Q: The target is UPF0235 protein A2103_04590 from Gammaproteobacteria, possibly just one domain of it, and the binder is a nanobody.

Target sequence: MRSDNFYHWEKENLIVQVHAQPRAKRDEIAGVYDHALKVRIKAPPVDGKANDYLCRFLADQFEVPIRQVILKSGEHDRKKRFQIHAPQKLPKEISADDKQNRTR

Starting nanobody: EVQLQASGGGLVQAGGSLRLSCAASGSSFKVAIMAWYRQSPGKERELVAKSSRFITEYADSVKGRFTISNDAAKNTVDLQMNSLKPEDTAVYYCNALPFPYYSGGSDLEEVWGQGTQVTVSS

Structure prediction before any mutation:
């Protein structure tokens, strides 16, 4: 597996470091920077609102119900760690930790 | 609601092979995780193999001998069991964690199928 230290798998759980950038023009995954997945969101940098918005955006991107997106740490920081249970879709920056190369 | 149907069990000689199949049916749904467990008499149920979209896990005792695979067209999960040993004798159960395709409100509820007996003779 290629080494990327911004995520790892714990069984079916994807653990991913996210760097949140609020007040963006659009919601998007903007690549990998400084060992984190950079995520731009339109939400203002108000704690609860930004975290809720980010969870919803991630749930959509990984195609899981919002309750399967869990903020593990970084509630008050831009660098946050998320657990995503059984994601059904992965962004291009994340590879399946899977030797059979399963898809769909 | 989702229902699981397991099949493919039977009697086989040591060294032989069997292929178990678990079919999921029900209303519109997507299966996030499917797994096979087994239980021998007097022992607790143990995981054999688990498959999600991107991650596969095997019990150490079956690695290299068993292969879990998905058939998206048939909505089934199969367990190919090769090089069978008498200690593989057990009732095998399939298990699924389904969720609907839509956004909005459905809870993840684990579902179990009926067991299928696998007996490996020496």
């Amino acid at each position: 597996m290629r080494s990327d230290n911004f995520y790892h798998w714990e069984k079916e759980n994807l653990i991913v470091q996210v760097h949140a950038q609020p007040r963006a023009k659009r919601d998007e995954i903007a690549g990998v920077y400084d060992h984190a997945l950079k995520v731009r969101i339109k939400a203002p940098p108000v704690d609860g609102k930004a975290n809720d918005y980010l969870c919803r955006f991630l749930a959509d991107q990984f195609e899981v119900p919002i309750r399967q997106v869990i903020l593990k740490s970084g509630e008050h920081d831009r660098k946050k760690r998320f657990q995503i249970h059984a994601p059904q879709k992965l962004p291009k920056e994340i590879s399946a930790d899977d030797k059979q190369n399963r898809t769909r | 609601e989702v229902q699981l149907q397991a099949s493919g069990g039977g009697l086989v000689q040591a060294g032989g092979s069997l292929r178990l199949s678990c079919a999921a049916s029900g209303s519109s749904f997507k299966v996030a995780i499917m797994a096979w467990y087994r239980q021998s008499p007097g022992k607790e149920r143990e995981l054999v193999a688990k498959s999600s979209r991107f991650i596969t896990e095997y019990a150490d005792s079956v690695k290299g001998r068993f292969t879990i695979s998905n058939d998206a067209a048939k909505n089934t999960v199969d367990l190919q069991m090769n090089s069978l040993k008498p200690e593989d004798t057990a009732v095998y159960y399939c298990n699924a964690l389904p969720f609907p395709y839509y956004s909005g409100g459905s809870d993840l509820e684990e579902v179990w199928g009926q067991g299928t007996q696998v007996t490996v003779s020496s």

Which site are we considering?

A: A surface made mostly of loops, including target W9, K11 and E12, the stretches E63 to Q68 and H85 to L90, and A96 and D97. Numbering runs sequentially along each chain, with no antibody scheme. Every structure and binding effect here is a computational prediction, not a measurement.

Q: Does I33V/Y58S in the nanobody weaken or strengthen binding?

A: It weakens predicted binding. The substitutions trim a methyl group in CDR1 and remove an aromatic ring in CDR2. Neither the starting nanobody nor this mutant can be placed reliably on the target, so contacts offer no explanation.

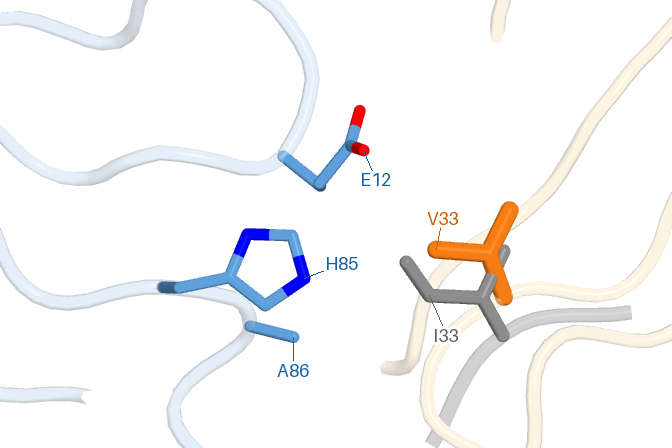
Binder I33V with target E12, H85 and A86, showing the old side chain in gray, the new one in orange and target residues in blue. In every panel, a dashed line is a polar contact in that particular model; some don't hold up in repeat predictions, and the text doesn't count them.

Q: Does I33H/S51Y improve binding?

A: No, it is predicted to make binding worse. A polar ring replaces a hydrophobic side chain in CDR1, and a small CDR2 serine becomes bulky. The pose remains uncertain.

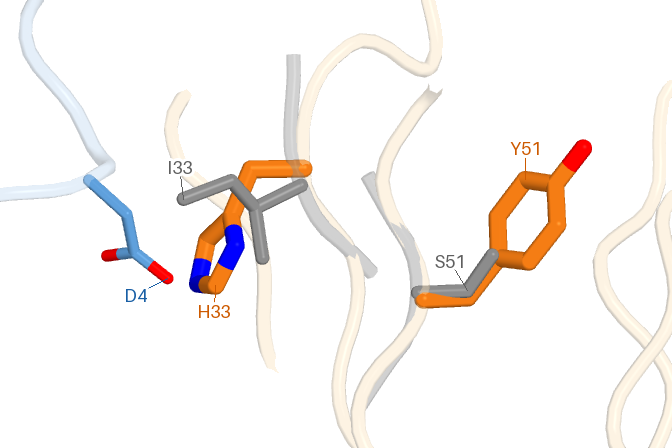
Binder I33H/S51Y with target D4, the old binder overlaid on the new pose.

Q: What's the binding outcome of R53Q/F54A?

A: A predicted reduction. CDR2 gives up a positive charge and an aromatic ring together, and without a dependable pose I can't say which matters.

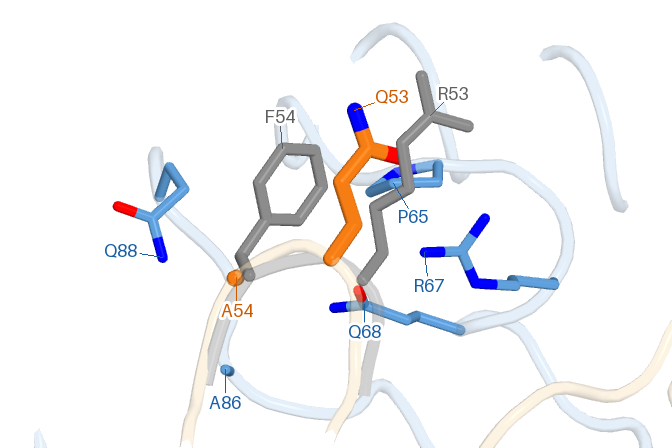
Binder R53Q/F54A with target P65, R67, Q68, A86 and Q88, the old binder overlaid on the new pose.

Q: Would you expect F54Y/I55V to push affinity up or down?

A: Down, by the prediction. These are conservative CDR2 substitutions, adding a hydroxyl and removing a methyl group, and no trustworthy binding geometry emerges.

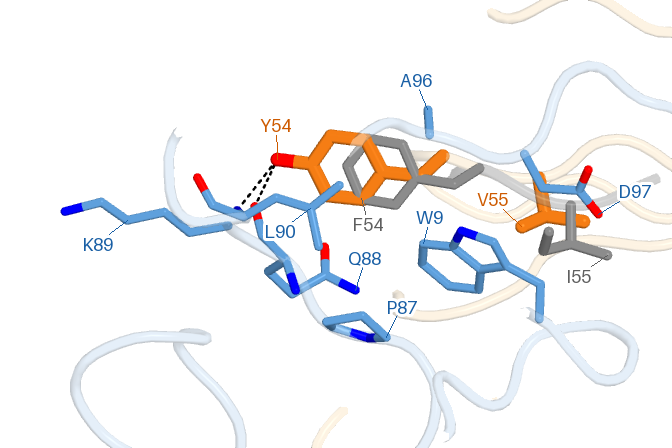
Binder F54Y/I55V with target W9, P87 to L90, A96 and D97.

Q: Does I33V/F54S weaken or strengthen binding?

A: It weakens modelled binding. Both positions lose hydrophobic surface, though the placement is too doubtful to show whether that surface would be buried.

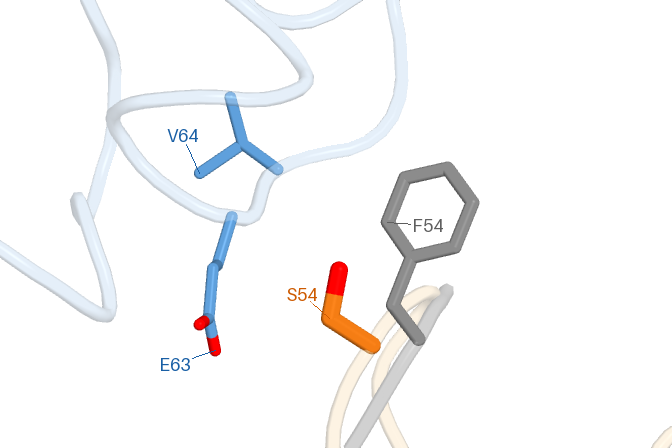
Binder F54S with target E63 and V64, the old binder overlaid on the new pose.

Q: Does S52V/D107Y improve binding?

A: No, computed binding is worse. CDR2 trades a hydroxyl for a branched hydrophobic group, and CDR3 trades a negative charge for a ring. There are no reliable contacts to interpret.

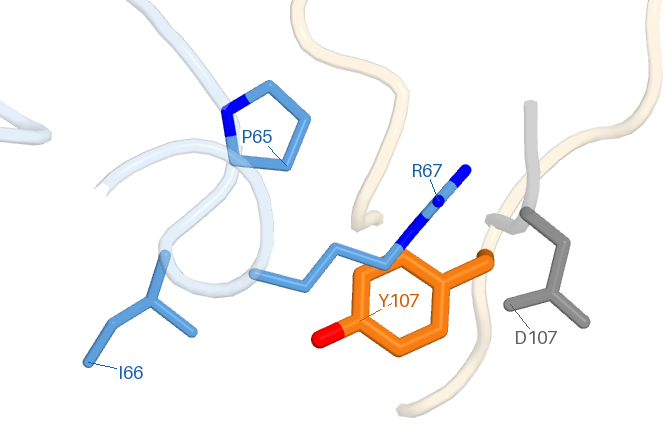
Binder D107Y with target P65, I66 and R67.

Q: What comes of K30T/F54R?

A: A reduction in predicted binding. CDR1 loses a positive charge while CDR2 gains one in place of a ring, and the docking is again unresolved. The starting nanobody is still the working design.

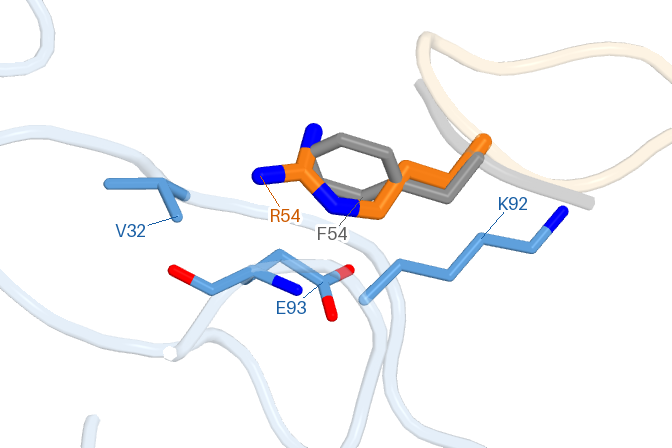
Binder F54R with target V32, K92 and E93, the old binder overlaid on the new pose.

Q: Does I55T/G104S move affinity up or down?

A: Up, in the prediction, and this becomes the working design. There is now a credible pose, with binder T55 in CDR2 resting against target W9, K11 and E12. Threonine keeps isoleucine's branched shape but adds a hydroxyl, which may suit a patch that is partly aromatic and partly charged. Binder S104 in CDR3 makes no consistent contact, but replacing glycine could restrain the loop, so neither substitution can take sole credit.

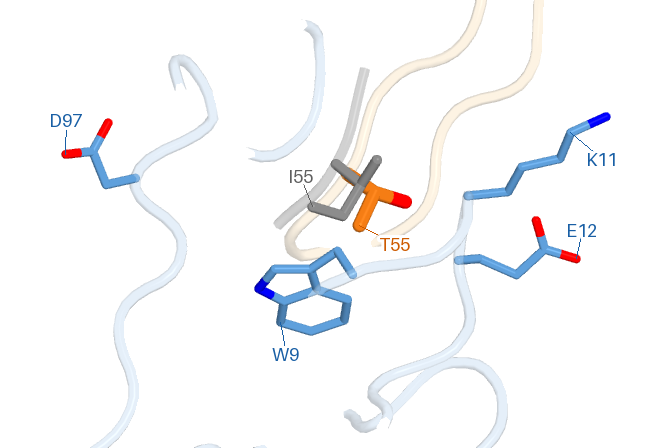
Binder I55T with target W9, K11, E12 and D97.

Q: Does S28G/Y101K weaken or strengthen binding?

A: It greatly strengthens predicted binding, and both substitutions are kept. Neither position 28 in CDR1 nor 101 in CDR3 holds a stable contact with the target, before or after. The difference appears at binder F99, which gains packing against target Q68 and A86. One or both substitutions may let the loops settle so that this ring fits better, an indirect effect that I can only infer.

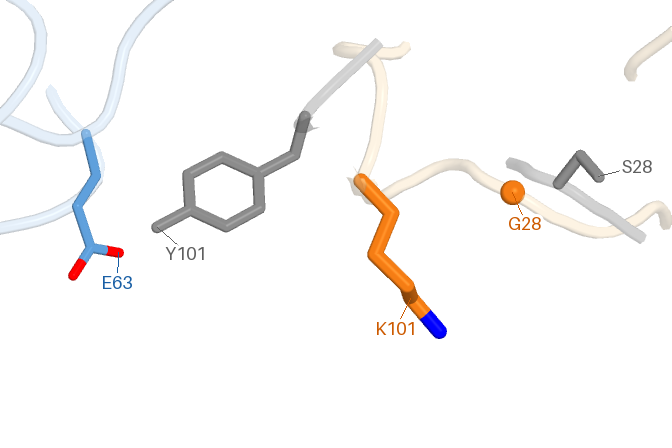
Binder S28G/Y101K with target E63.

Q: Does Y58H/P100W improve on that?

A: No, predicted binding is far worse. In CDR2, binder position 58 merely exchanges a glancing contact with target N101 for one with Q100. In CDR3, binder P100 lies against target P65, whereas the tryptophan finds no lasting partner. Its neighbor F99 also loses target V64, Q68 and A86. The rigid proline plausibly helps position F99, although the pair doesn't isolate that effect.

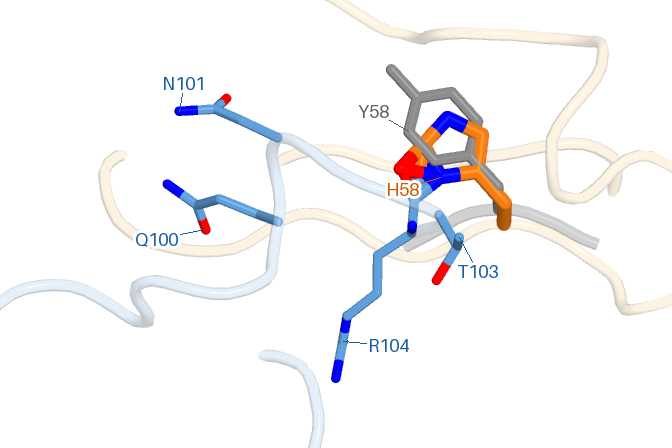
Binder Y58H with target Q100, N101, T103 and R104.

Q: What's the binding outcome of F54Y/F99W?

A: A predicted reduction. Binder F54 nestles among target W9, P87, Q88, K89, L90 and A96, with a backbone-to-backbone hydrogen bond to D97. Tyrosine keeps all of that and adds a hydrogen bond to the backbone of target Q88. Binder F99 packs against target V64, P65, Q68, A86 and Q88, and tryptophan retains those and reaches H85 too. The contacts don't explain the decline, and they show that touching more of the target needn't help.

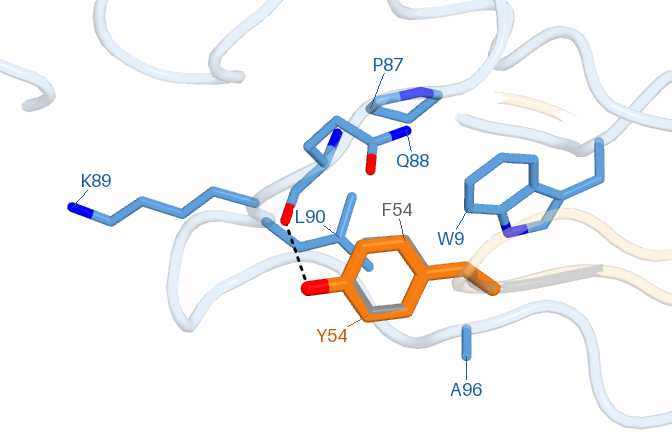
Binder F54Y with target W9, P87 to L90 and A96.

Q: In your view, does R53G/F99Y push affinity up or down?

A: Far down, as computed. Binder R53 lies along target Q88 and hydrogen-bonds to its backbone, while F99 occupies the partly nonpolar patch around target V64 and P65. The mutant has no dependable pose. Glycine removes the arginine side chain and may loosen CDR2, and tyrosine brings a hydroxyl that would need a partner if buried. Either could contribute.

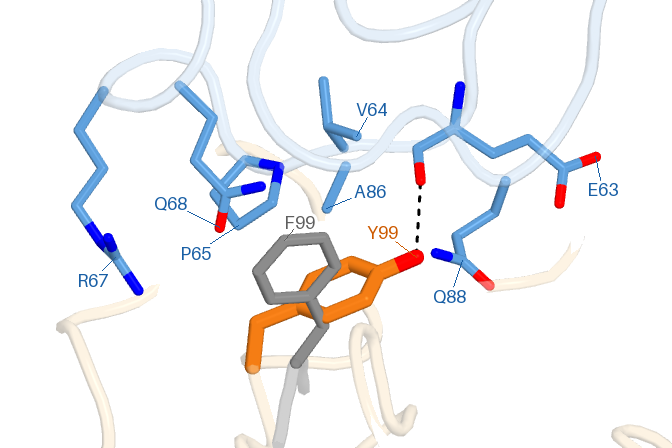
Binder F99Y with target E63, V64, P65, R67, Q68, A86 and Q88.

Q: Does A32T/F54K weaken or strengthen binding?

A: It sharply weakens predicted binding, and the placement becomes uncertain. Binder A32 in CDR1 only brushes target A86 and Q88, whereas F54 is surrounded by residues such as target W9, P87 and L90. A flexible, charged lysine seems a poor replacement for a ring in that hydrophobic setting, though added bulk at 32 may also matter.

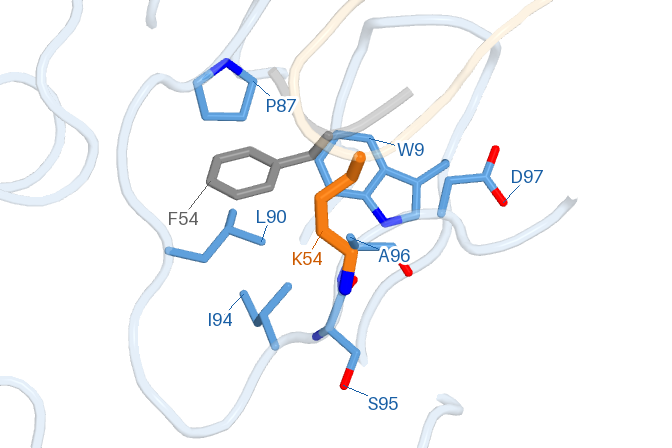
Binder F54K with target W9, P87, L90 and I94 to D97, the mutant overlaid on the earlier design's pose.

Q: Does K30Y/I33R improve binding?

A: No, modelled binding is much worse. In the working design's CDR1, K30 forms a salt bridge with target E63, and I33 sits against target E12, H85 and A86. The mutant can't be positioned with confidence. Tyrosine cannot supply that salt bridge, and arginine may be too long for the space isoleucine fills, even with a glutamate nearby.

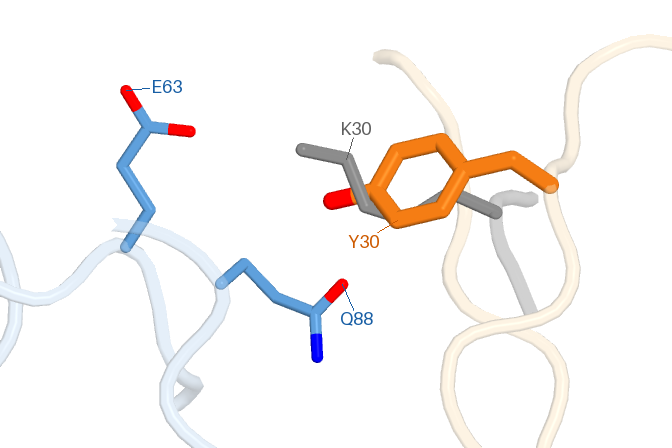
Binder K30Y with target E63 and Q88, the mutant overlaid on the earlier design's pose.

Q: What does E57S/L97R do to binding?

A: It brings a large predicted reduction, with no reliable pose. Binder E57 in CDR2 packs against target K11 and forms a salt bridge with it, while lying close to the like-charged target E12. Serine would relieve that repulsion but sacrifice the bridge. Binder L97 in CDR3 only grazes target H85, yet a charged arginine at the loop's base could disturb its shape. The two effects can't be separated.

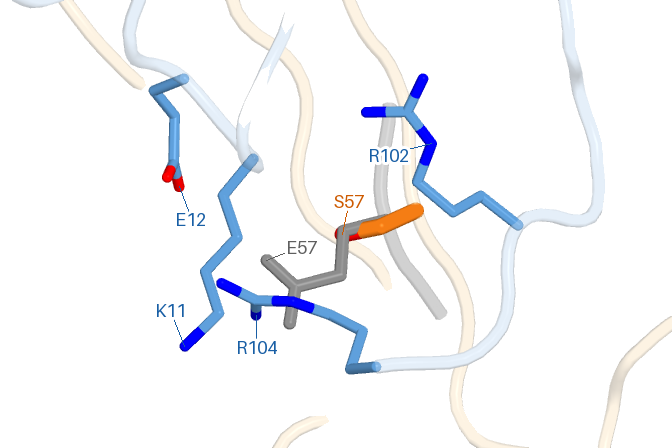
Binder E57S with target K11, E12, R102 and R104.

Q: Would F99T/D107S send affinity up or down?

A: Down, according to the prediction. The broad packing of binder F99 shrinks to light touches between threonine and target P65 and Q88. Further along CDR3, binder D107 has a salt bridge to target R67. Serine still packs against that arginine but offers only a hydrogen bond. Lost ring surface and lost charge pairing are both plausible costs, and the working design stays as it is.

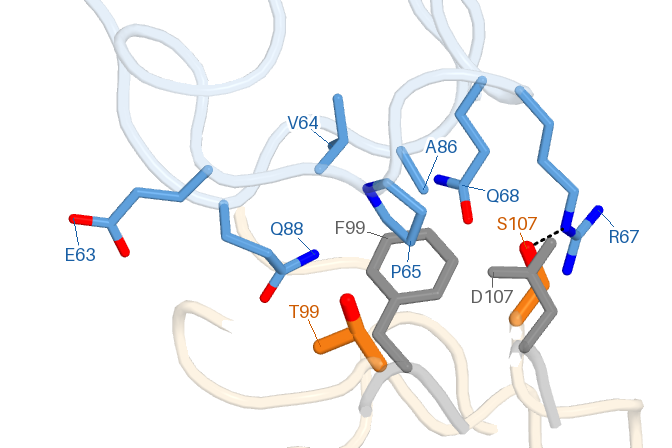
Binder F99T/D107S with target E63, V64, P65, R67, Q68, A86 and Q88.

Q: Does S103D/G105Y weaken or strengthen binding?

A: It strengthens predicted binding, and both CDR3 substitutions are kept. Binder G105 has no persistent contact, but Y105 packs against target I66 and makes a backbone hydrogen bond with target R67. Binder L108 gains packing against target Q68, while D107 loses its packing against R67 but keeps the salt bridge. Covering the hydrophobic I66 with a ring is a plausible benefit. Position 103 has no regular target partner as either residue, though an indirect contribution remains possible.

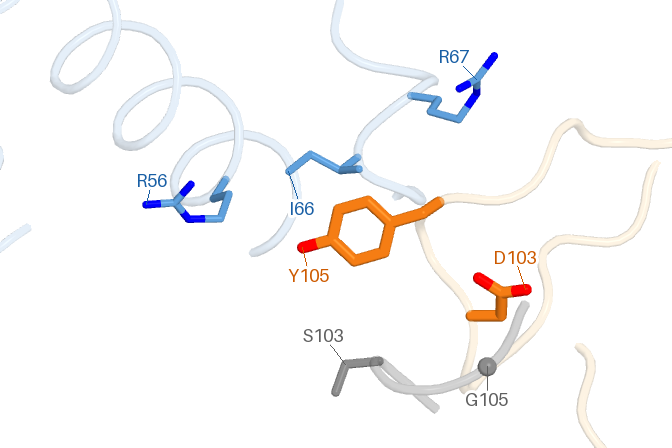
Binder S103D/G105Y with target R56, I66 and R67, the old binder overlaid on the new pose.

Q: Which design is best overall?

A: The one carrying S28G/I55T/Y101K/S103D/G104S/G105Y. It is predicted to bind far better than the starting nanobody, and its interface is modelled with confidence.

Final sequence: EVQLQASGGGLVQAGGSLRLSCAASGSGFKVAIMAWYRQSPGKERELVAKSSRFTTEYADSVKGRFTISNDAAKNTVDLQMNSLKPEDTAVYYCNALPFPKYDSYSDLEEVWGQGTQVTVSS

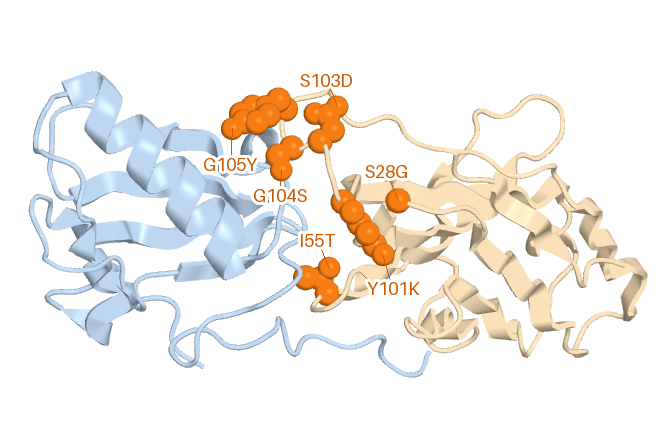
The whole final complex, with the target in pale blue, the binder in pale orange and side chains that differ from the start as orange spheres.

Q: What does this target want from a binder?

A: The predictions favor two phenylalanine anchors: binder F54 among target W9, P87 to L90 and A96, and binder F99 against target V64, P65, Q68, A86 and Q88. Every mutant replacing either fares worse, even with another aromatic ring, although each also carries a second substitution.

Around the anchors, they favor complementary charges: binder K30 with target E63, binder K50 with target E12, binder E57 with target K11, and binder D107 with target R67. Binder R53 adds a hydrogen bond to the backbone of target Q88. Compact, branched side chains fill in, with binder I33 against target E12 and A86, and the more polar T55 beside target W9, K11, E12 and D97.

They also favor a CDR3 that follows target P65 to Q68. In the final design, binder S104 meets target P65 and pairs backbones with I66, the aromatic Y105 covers I66, and L108 rests on Q68. Binder G28 and K101 are worth keeping together despite making no steady contact themselves.

The predictions argue against shrinking, enlarging or charging the anchors, giving up the salt bridges, and putting a bulky residue in place of binder P100 beside the F99 anchor.